# Substitutions in a minibinder against the ferric uptake regulation protein of Proteiniborus

Target sequence: MNTIYKIYESIQEKGYKLTVQRKAMLDILIENKDYLLEPSDIFEWVLKKNKDINFSTIYRNLETFINIGIVRKVSLDDGKNAYQIVLEEQHIHSLICKKCGRVEVLKSCPLEKIDMKEIEKKGFQPDSHKFEIYGFCKECCHS

Starting minibinder: MRRVTVDLDPNLTFDKLSERDEDRLVRLYREAARAAGIPFPEAAFRSVADDGMSVETTVEAIQYLVNLAEKRERALAARRGQ

This is the structural model for those sequences.
Amino acid sequence: MNTIYKIYESIQEKGYKLTVQRKAMLDILIENKDYLLEPSDIFEWVLKKNKDINFSTIYRNLETFINIGIVRKVSLDDGKNAYQIVLEEQHIHSLICKKCGRVEVLKSCPLEKIDMKEIEKKGFQPDSHKFEIYGFCKECCHS
Amino acid sequence: MRRVTVDLDPNLTFDKLSERDEDRLVRLYREAARAAGIPFPEAAFRSVADDGMSVETTVEAIQYLVNLAEKRERALAARRGQ
């Protein structure tokens, strides 16, 4: 299945036009799905593909993508935000490097080792979860 | 790191602000963009913002540019101290 066309369809199904700028941003996010991207990185890469984008357009489009659920915003230290494409996943188990933004996916669900009976006693029906560990990757941990 | 704060409802959209509050946000963005070395064509910014960009997103963009400018300043200072 071609993931990029599913993302394009999601935008159009929600009533948005797939403009040249939006397509370029999505292509960059998909090409870099294993990393959290900063707005300046996205801006520079889009400029290389399309010279007529303003930096503010990056933020407006990210807001749109977040509102329709195809991009997630991750808050890092000191109010810095970074962004990543969402690939149809209800359960996100990530190791996030605070220095370089690398995202590594945990293969197993950490909740498999947690006793769910307390949640059941409260009568709560879980729908989804995310599990993120923030730290430093192998390349950044001795800096 | 300098925290950017404004006394505005973050859920308001730019097109719903008073002219005074719009001008204040535009000024903050312009100053942060200039310090970060990011082009600021004001008419283009106002057009994008008036298309419904939230105050929250605007403040986040300003904060990012302030942080980027600080990062550039530290890098320049480090090179002078070689």

All structures were modelled, and every effect on binding is a prediction drawn from them rather than a measurement.

## 1. N67L

Relative to the starting design, N67L was predicted to bind far better. Asn67, in the binder's third helix, had made no persistent contact, whereas leucine packed against target Lys80. Lysine has a long hydrocarbon stem below its charge, which probably suited a nonpolar partner. This variant became the template.

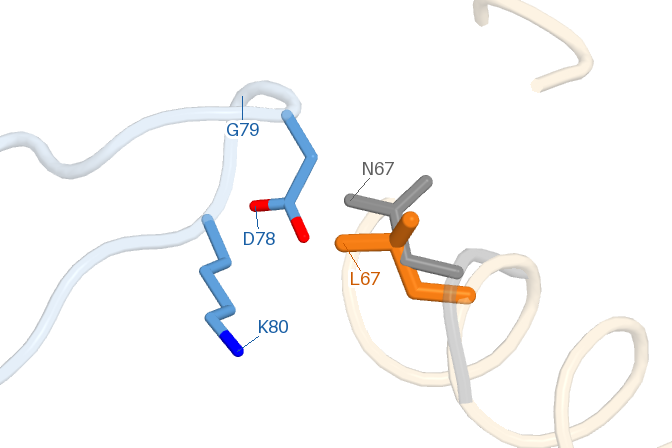
N67L beside target Asp78, Gly79 and Lys80, with the old side chain gray, the new one orange and target residues blue. Only one of the repeated predictions is pictured each time, with dashes for its possible hydrogen bonds; the discussion ignores those that don't recur across predictions.

## 2. Y29F

For predicted binding, Y29F was strongly detrimental and was discarded. Tyr29, in the binder's first helix, had hydrogen-bonded to the backbone of target Ser56, and the variant could not be placed reliably on the target. Phenylalanine lacks only the hydroxyl, suggesting that this bond was an important anchor.

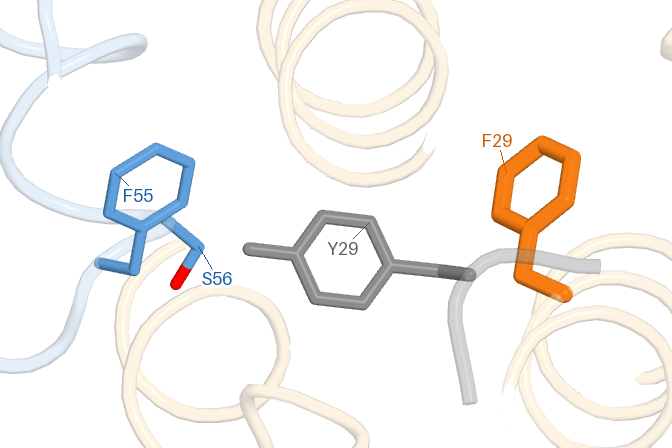
Y29F, overlaid on the template's pose, with target Phe55 and Ser56.

## 3. L12A

Modelled engagement of the target by the L12A variant was essentially unchanged. Neither leucine nor alanine at this binder loop position made lasting contact with the target. The template was kept.

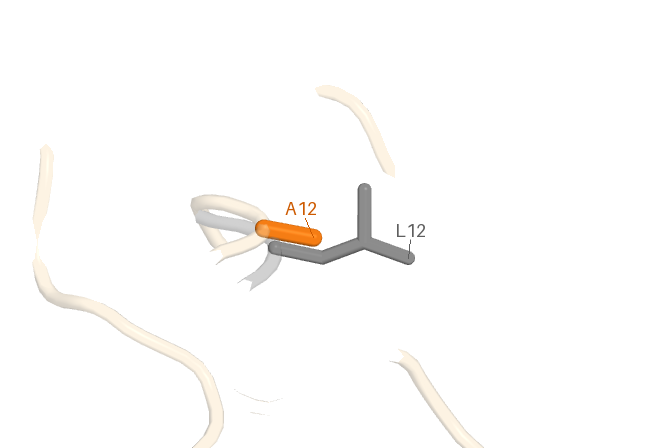
L12A, with no target residue near enough to draw.

## 4. D51E/E60N/Y64E

Computationally, the binder carrying D51E/E60N/Y64E bound far less favorably than the template and was dropped. Its placement was uncertain. In the template, binder Asp51 had bonded through its backbone to target Arg60, and binder Glu60 had formed a salt bridge with Lys73. Binder Tyr64 had hydrogen-bonded to target Glu38 and Ser40 while lying against Pro39, Phe55, Tyr59 and Lys80. Exchanging that ring for a negative charge near Glu38 was plausibly costly, although no substitution was isolated.

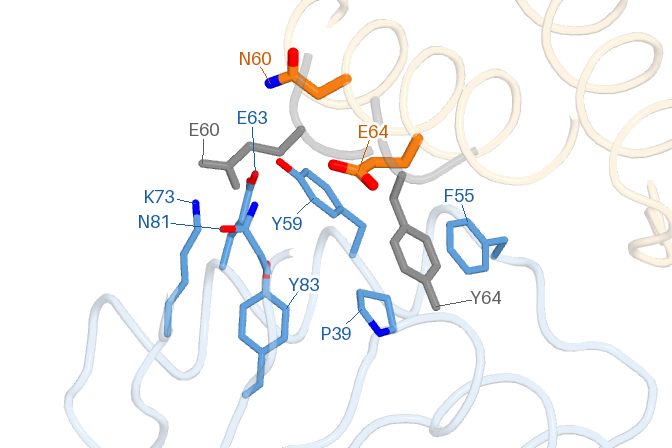
Y64E and E60N, with target residues including Pro39, Phe55, Tyr59 and Lys73.

## 5. M53I/L65N/L68V

Relative to the template, M53I/L65N/L68V was expected to bind far worse and was rejected. Binder Met53, in a loop, had rested on target Arg60, while Leu65 and Leu68 in the third helix had met target Phe55 and Ser40, respectively. No dependable complex emerged. The shorter replacements may together have loosened this packing.

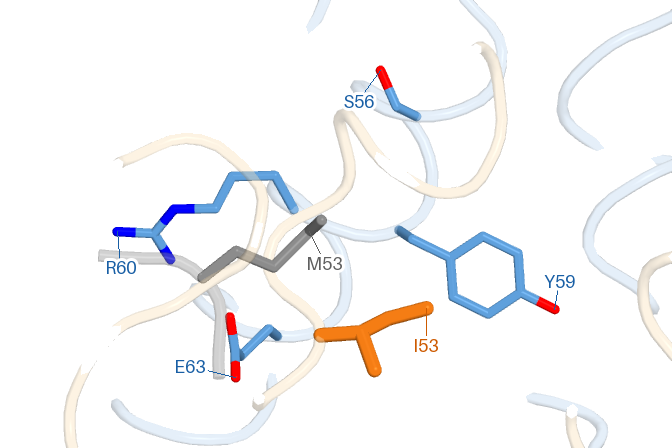
M53I, overlaid on the template's pose, with target Ser56, Tyr59, Arg60 and Glu63.

## 6. A44R/F45L/L67Y

As far as predicted binding went, A44R/F45L/L67Y was detrimental and was not retained. In the binder's second helix, Arg44 lost alanine's faint contact with target Asn54, and Leu45 only grazed target Ser56, which phenylalanine had packed against. Binder Tyr67 kept the packing on Lys80 and added a hydrogen bond, and Tyr29 settled against Ser56. These gains apparently did not offset the other changes.

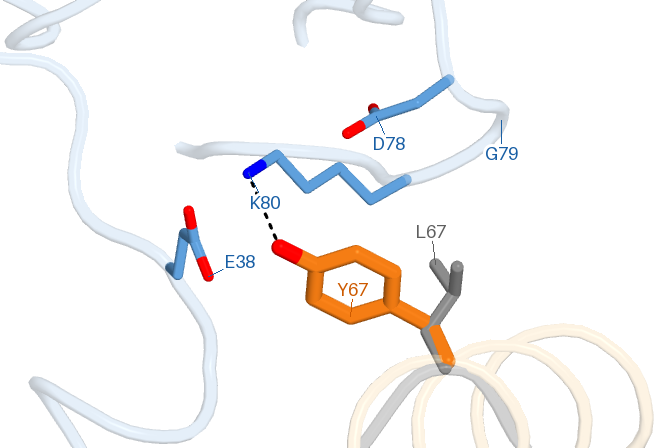
L67Y with target Glu38, Asp78, Gly79 and Lys80.

## 7. Y29Q/D51Y/S54K

Predicted engagement by the Y29Q/D51Y/S54K variant waned sharply, and the template stood. No credible binding mode was found. The substitutions replaced the binder's tyrosine anchor to target Ser56, its aspartate beside Arg60, and loop residue Ser54, whose backbone and side chain had both bonded to target Glu63. Given step 2, losing Tyr29 might have sufficed.

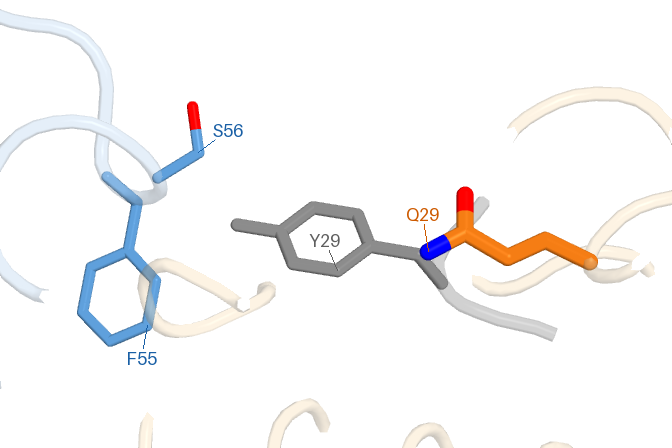
Y29Q, overlaid on the template's pose, with target Phe55 and Ser56.

## 8. V48D/Y64S/L65M

Computationally, the binder carrying V48D/Y64S/L65M bound less favorably than the template and was set aside. Binder Asp48 kept valine's packing on target Ser56 and Arg60 and added hydrogen bonds to target Ser56 and Thr57. Met65 still met Phe55, and new contacts included a salt bridge from binder Glu56 to Lys73. Ser64, however, replaced tyrosine's broad footprint with only a hydrogen bond to target Tyr59, the likeliest source of the decline.

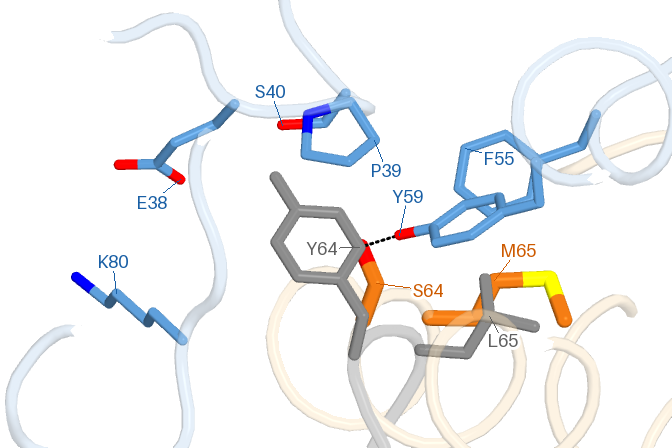
Y64S and L65M with target Glu38, Pro39, Ser40, Phe55, Tyr59 and Lys80.

## 9. D51A

Relative to the template, D51A was predicted to bind worse and was not adopted. The hydrogen bond from this binder loop's backbone to target Arg60 gave way to marginal contact. Since alanine has the same backbone, the aspartate side chain may have shaped the loop or attracted the positive arginine.

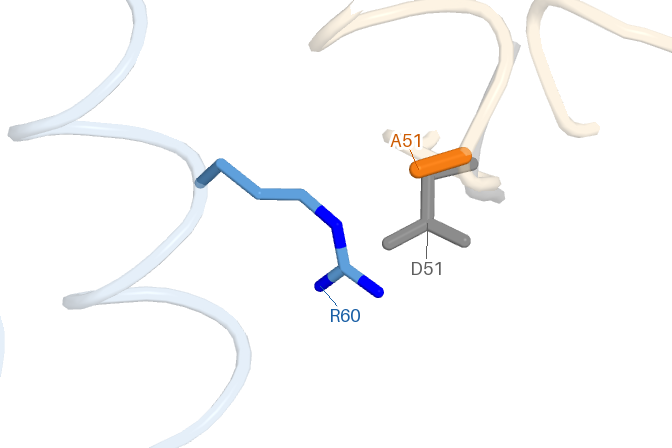
D51A with target Arg60.

## 10. L65W

For modelled binding, L65W was highly detrimental and was discarded. Binder Leu65 had packed against target Phe55, whereas the tryptophan variant had no well-defined position on the target. Its bulky indole was probably too large for the space.

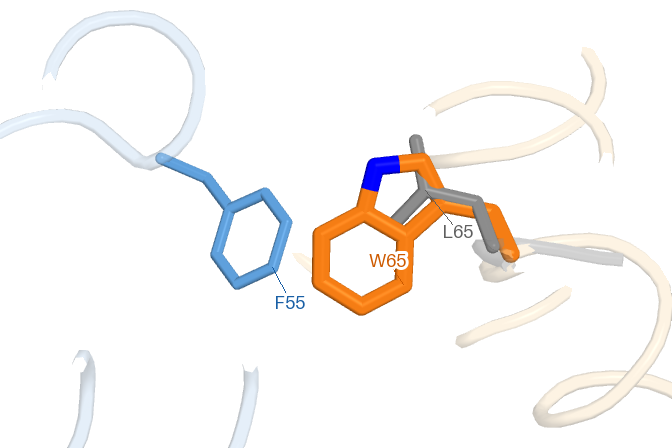
L65W with target Phe55.

## 11. D51N/M53A/A61G

Computed engagement by the D51N/M53A/A61G variant fell steeply, leaving the template in place. The complex could not be modelled with confidence. Binder Asp51 and Met53 had flanked target Arg60, and Ala61 had touched target Tyr59. Lost charge, reduced packing and a helix-weakening glycine could each have contributed.

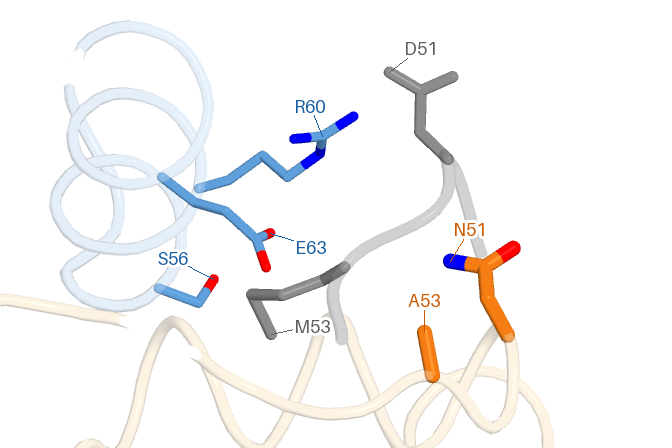
M53A and D51N, overlaid on the template's pose, with target Ser56, Arg60 and Glu63.

## 12. T57A

Computationally, the binder carrying T57A bound much less favorably than the template and was rejected. Binder Thr57, in the third helix, had packed against target Tyr59 and Glu63 and hydrogen-bonded to the latter. Alanine scarcely reached either, and new packing of binder Tyr29 on Ser56 did not compensate. Threonine's combination of methyl and hydroxyl seemed well matched to this aromatic and acidic pair.

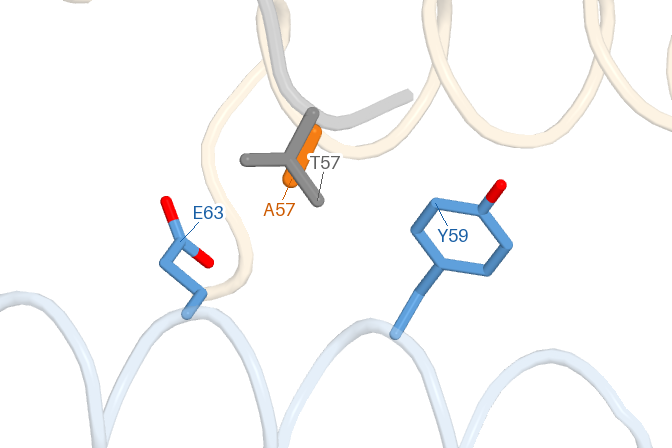
T57A with target Tyr59 and Glu63.

## 13. L12A/P41S/V48T

Relative to the template, L12A/P41S/V48T was predicted to bind better, and it became the new template. Binder Thr48 preserved valine's packing on target Ser56 and Arg60 and added a hydrogen bond to target Thr57. In the preceding loop, Ser41 lost proline's slight contact with target Asn54, while binder Ala44 now packed there. Ala12 made no steady contact and had been neutral alone. A hydroxyl within a valine-like shape was a plausible explanation, but its effect was not separated from that of P41S.

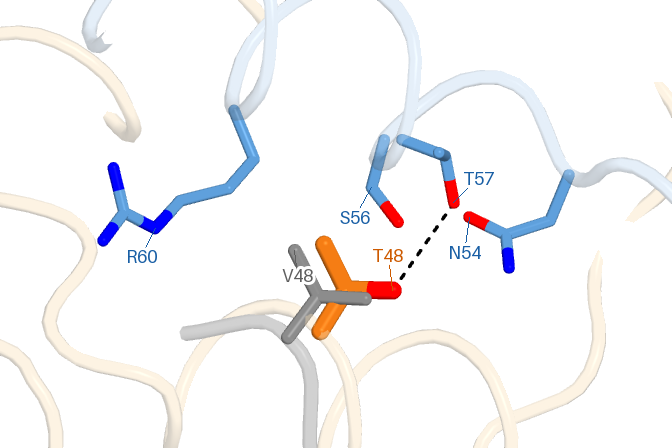
V48T with target Asn54, Ser56, Thr57 and Arg60.

## 14. L65Q

As far as predicted binding went, L65Q was neutral, so leucine was kept. Binder Gln65 still packed against target Phe55, although binder Ile38 lost its contact with Phe43. Alongside step 10, this suggested that size mattered more here than strict hydrophobicity.

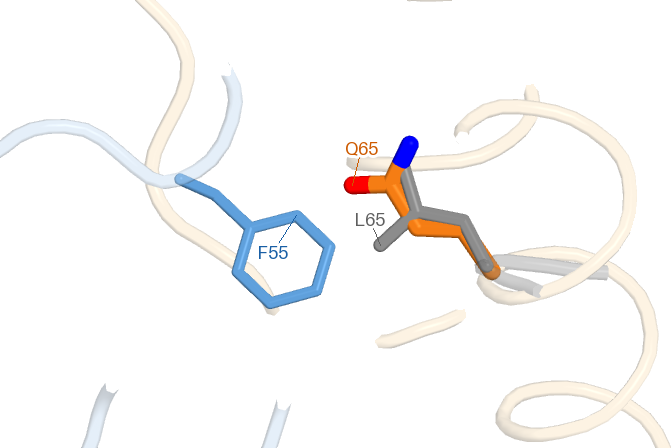
L65Q with target Phe55.

## 15. A12E/T13N/T48L

Modelled engagement by the A12E/T13N/T48L variant waned, and it was not carried forward. Binder loop positions 12 and 13 had no stable target contact before or after. Leu48 maintained packing on target Ser56 and Arg60 but could not hydrogen-bond to target Thr57. This supported a role for the Thr48 hydroxyl, without excluding indirect effects from the loop.

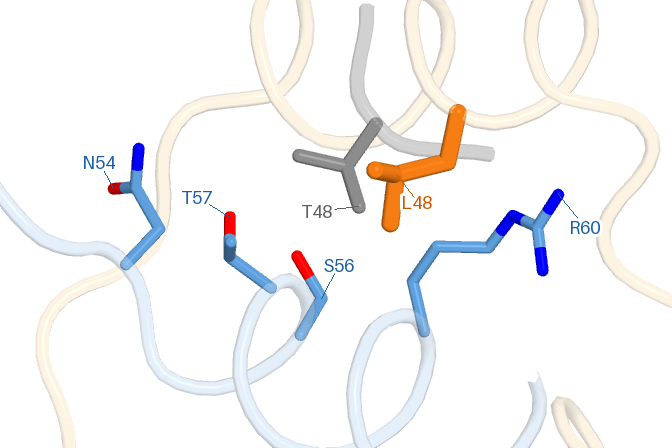
T48L with target Asn54, Ser56, Thr57 and Arg60.

## 16. E31A/T57N/Y64W

Computationally, the binder carrying E31A/T57N/Y64W bound far less favorably than the template and was dropped. No trustworthy arrangement was obtained. Binder Glu31 had lacked regular target contact, so suspicion fell on the other positions. Asparagine may have fitted target Tyr59 and Glu63 less well than threonine, and tryptophan was unlikely to reproduce tyrosine's bonds to target Glu38 and Ser40.

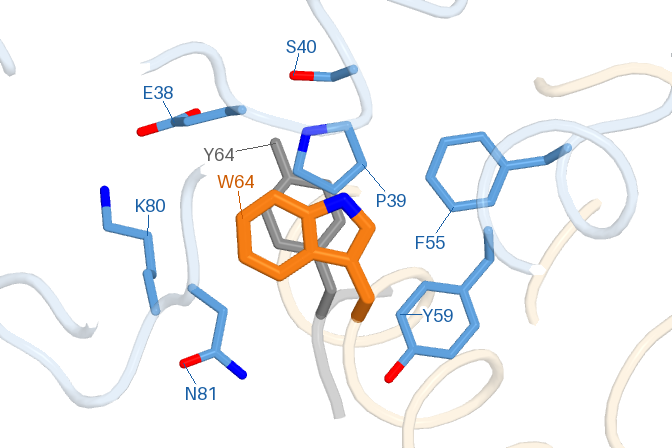
Y64W with target residues including Glu38, Pro39, Ser40, Phe55 and Tyr59.

## 17. L68I

Relative to the template, L68I was expected to bind about the same and was not adopted. In this template, binder Leu68 only brushed target Ser40, as did isoleucine, consistent with a tolerant position at the interface edge.

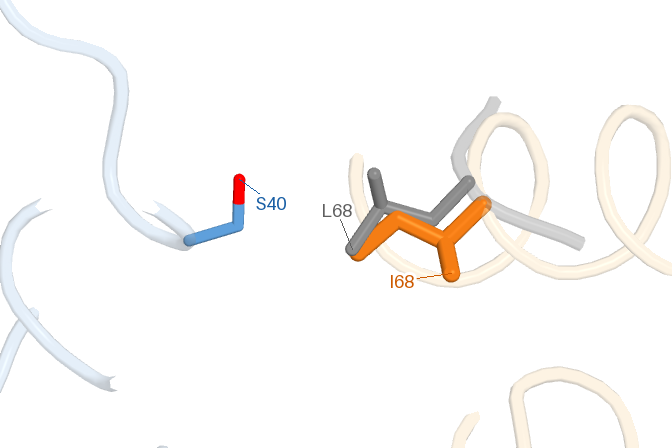
L68I with target Ser40.

## 18. F45K/M53F/A61K

For predicted binding, F45K/M53F/A61K was severely detrimental, and the template was retained. The variant lacked a convincing docked position. Binder Phe45, Met53 and Ala61 had packed against target Ser56, Arg60 and Tyr59, respectively. Lysines near the positive Arg60, or crowding at positions 53 and 61, could have been responsible.

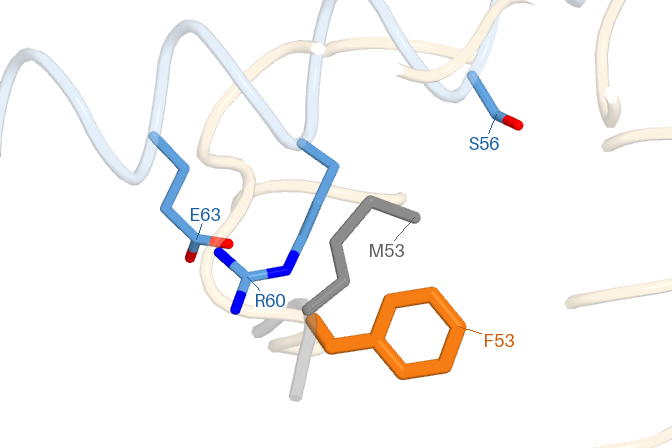
M53F, overlaid on the template's pose, with target Ser56, Arg60 and Glu63.

## Final design and target preferences

The best design, from step 13, carried L12A/P41S/V48T/N67L. It was predicted to bind far better than the starting design, with a confidently modelled interface.

Final sequence: MRRVTVDLDPNATFDKLSERDEDRLVRLYREAARAAGIPFSEAAFRSTADDGMSVETTVEAIQYLVLLAEKRERALAARRGQ

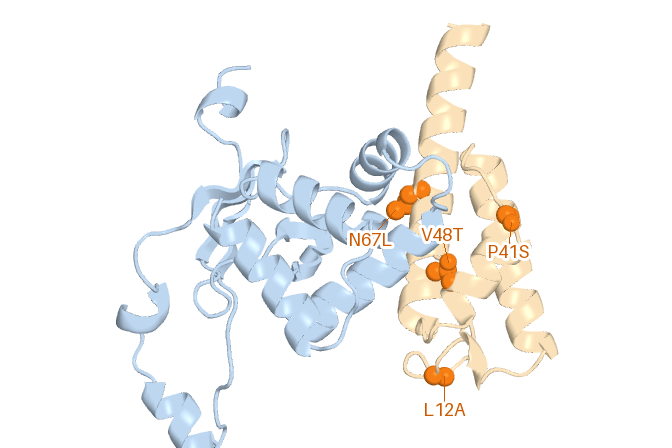
The final complex, with the target pale blue, the binder pale orange and side chains differing from the start as orange spheres.

The predictions favored binder hydroxyl groups set within close packing along the target helix spanning Phe55 to Glu63. Single substitutions supported tyrosine at binder position 29 for the Ser56 backbone, threonine at 57 for Tyr59 and Glu63, and aspartate at 51 beside Arg60. They also favored leucine at 67 against Lys80 and a medium-sized side chain at 65 against Phe55.

Combined substitutions pointed less directly to threonine at binder position 48, bonding to target Thr57, and to tyrosine at 64, spanning target Glu38, Ser40, Phe55 and Tyr59. Binder Phe45, Met53, Ser54, Glu60 and Ala61 also made contacts and were replaced only in poorer combinations, whereas positions 12 and 68 tolerated the single changes tried. The models argued against removing the anchoring hydroxyls, placing a bulky ring at 65, or trading broad aromatic packing for new polar contacts.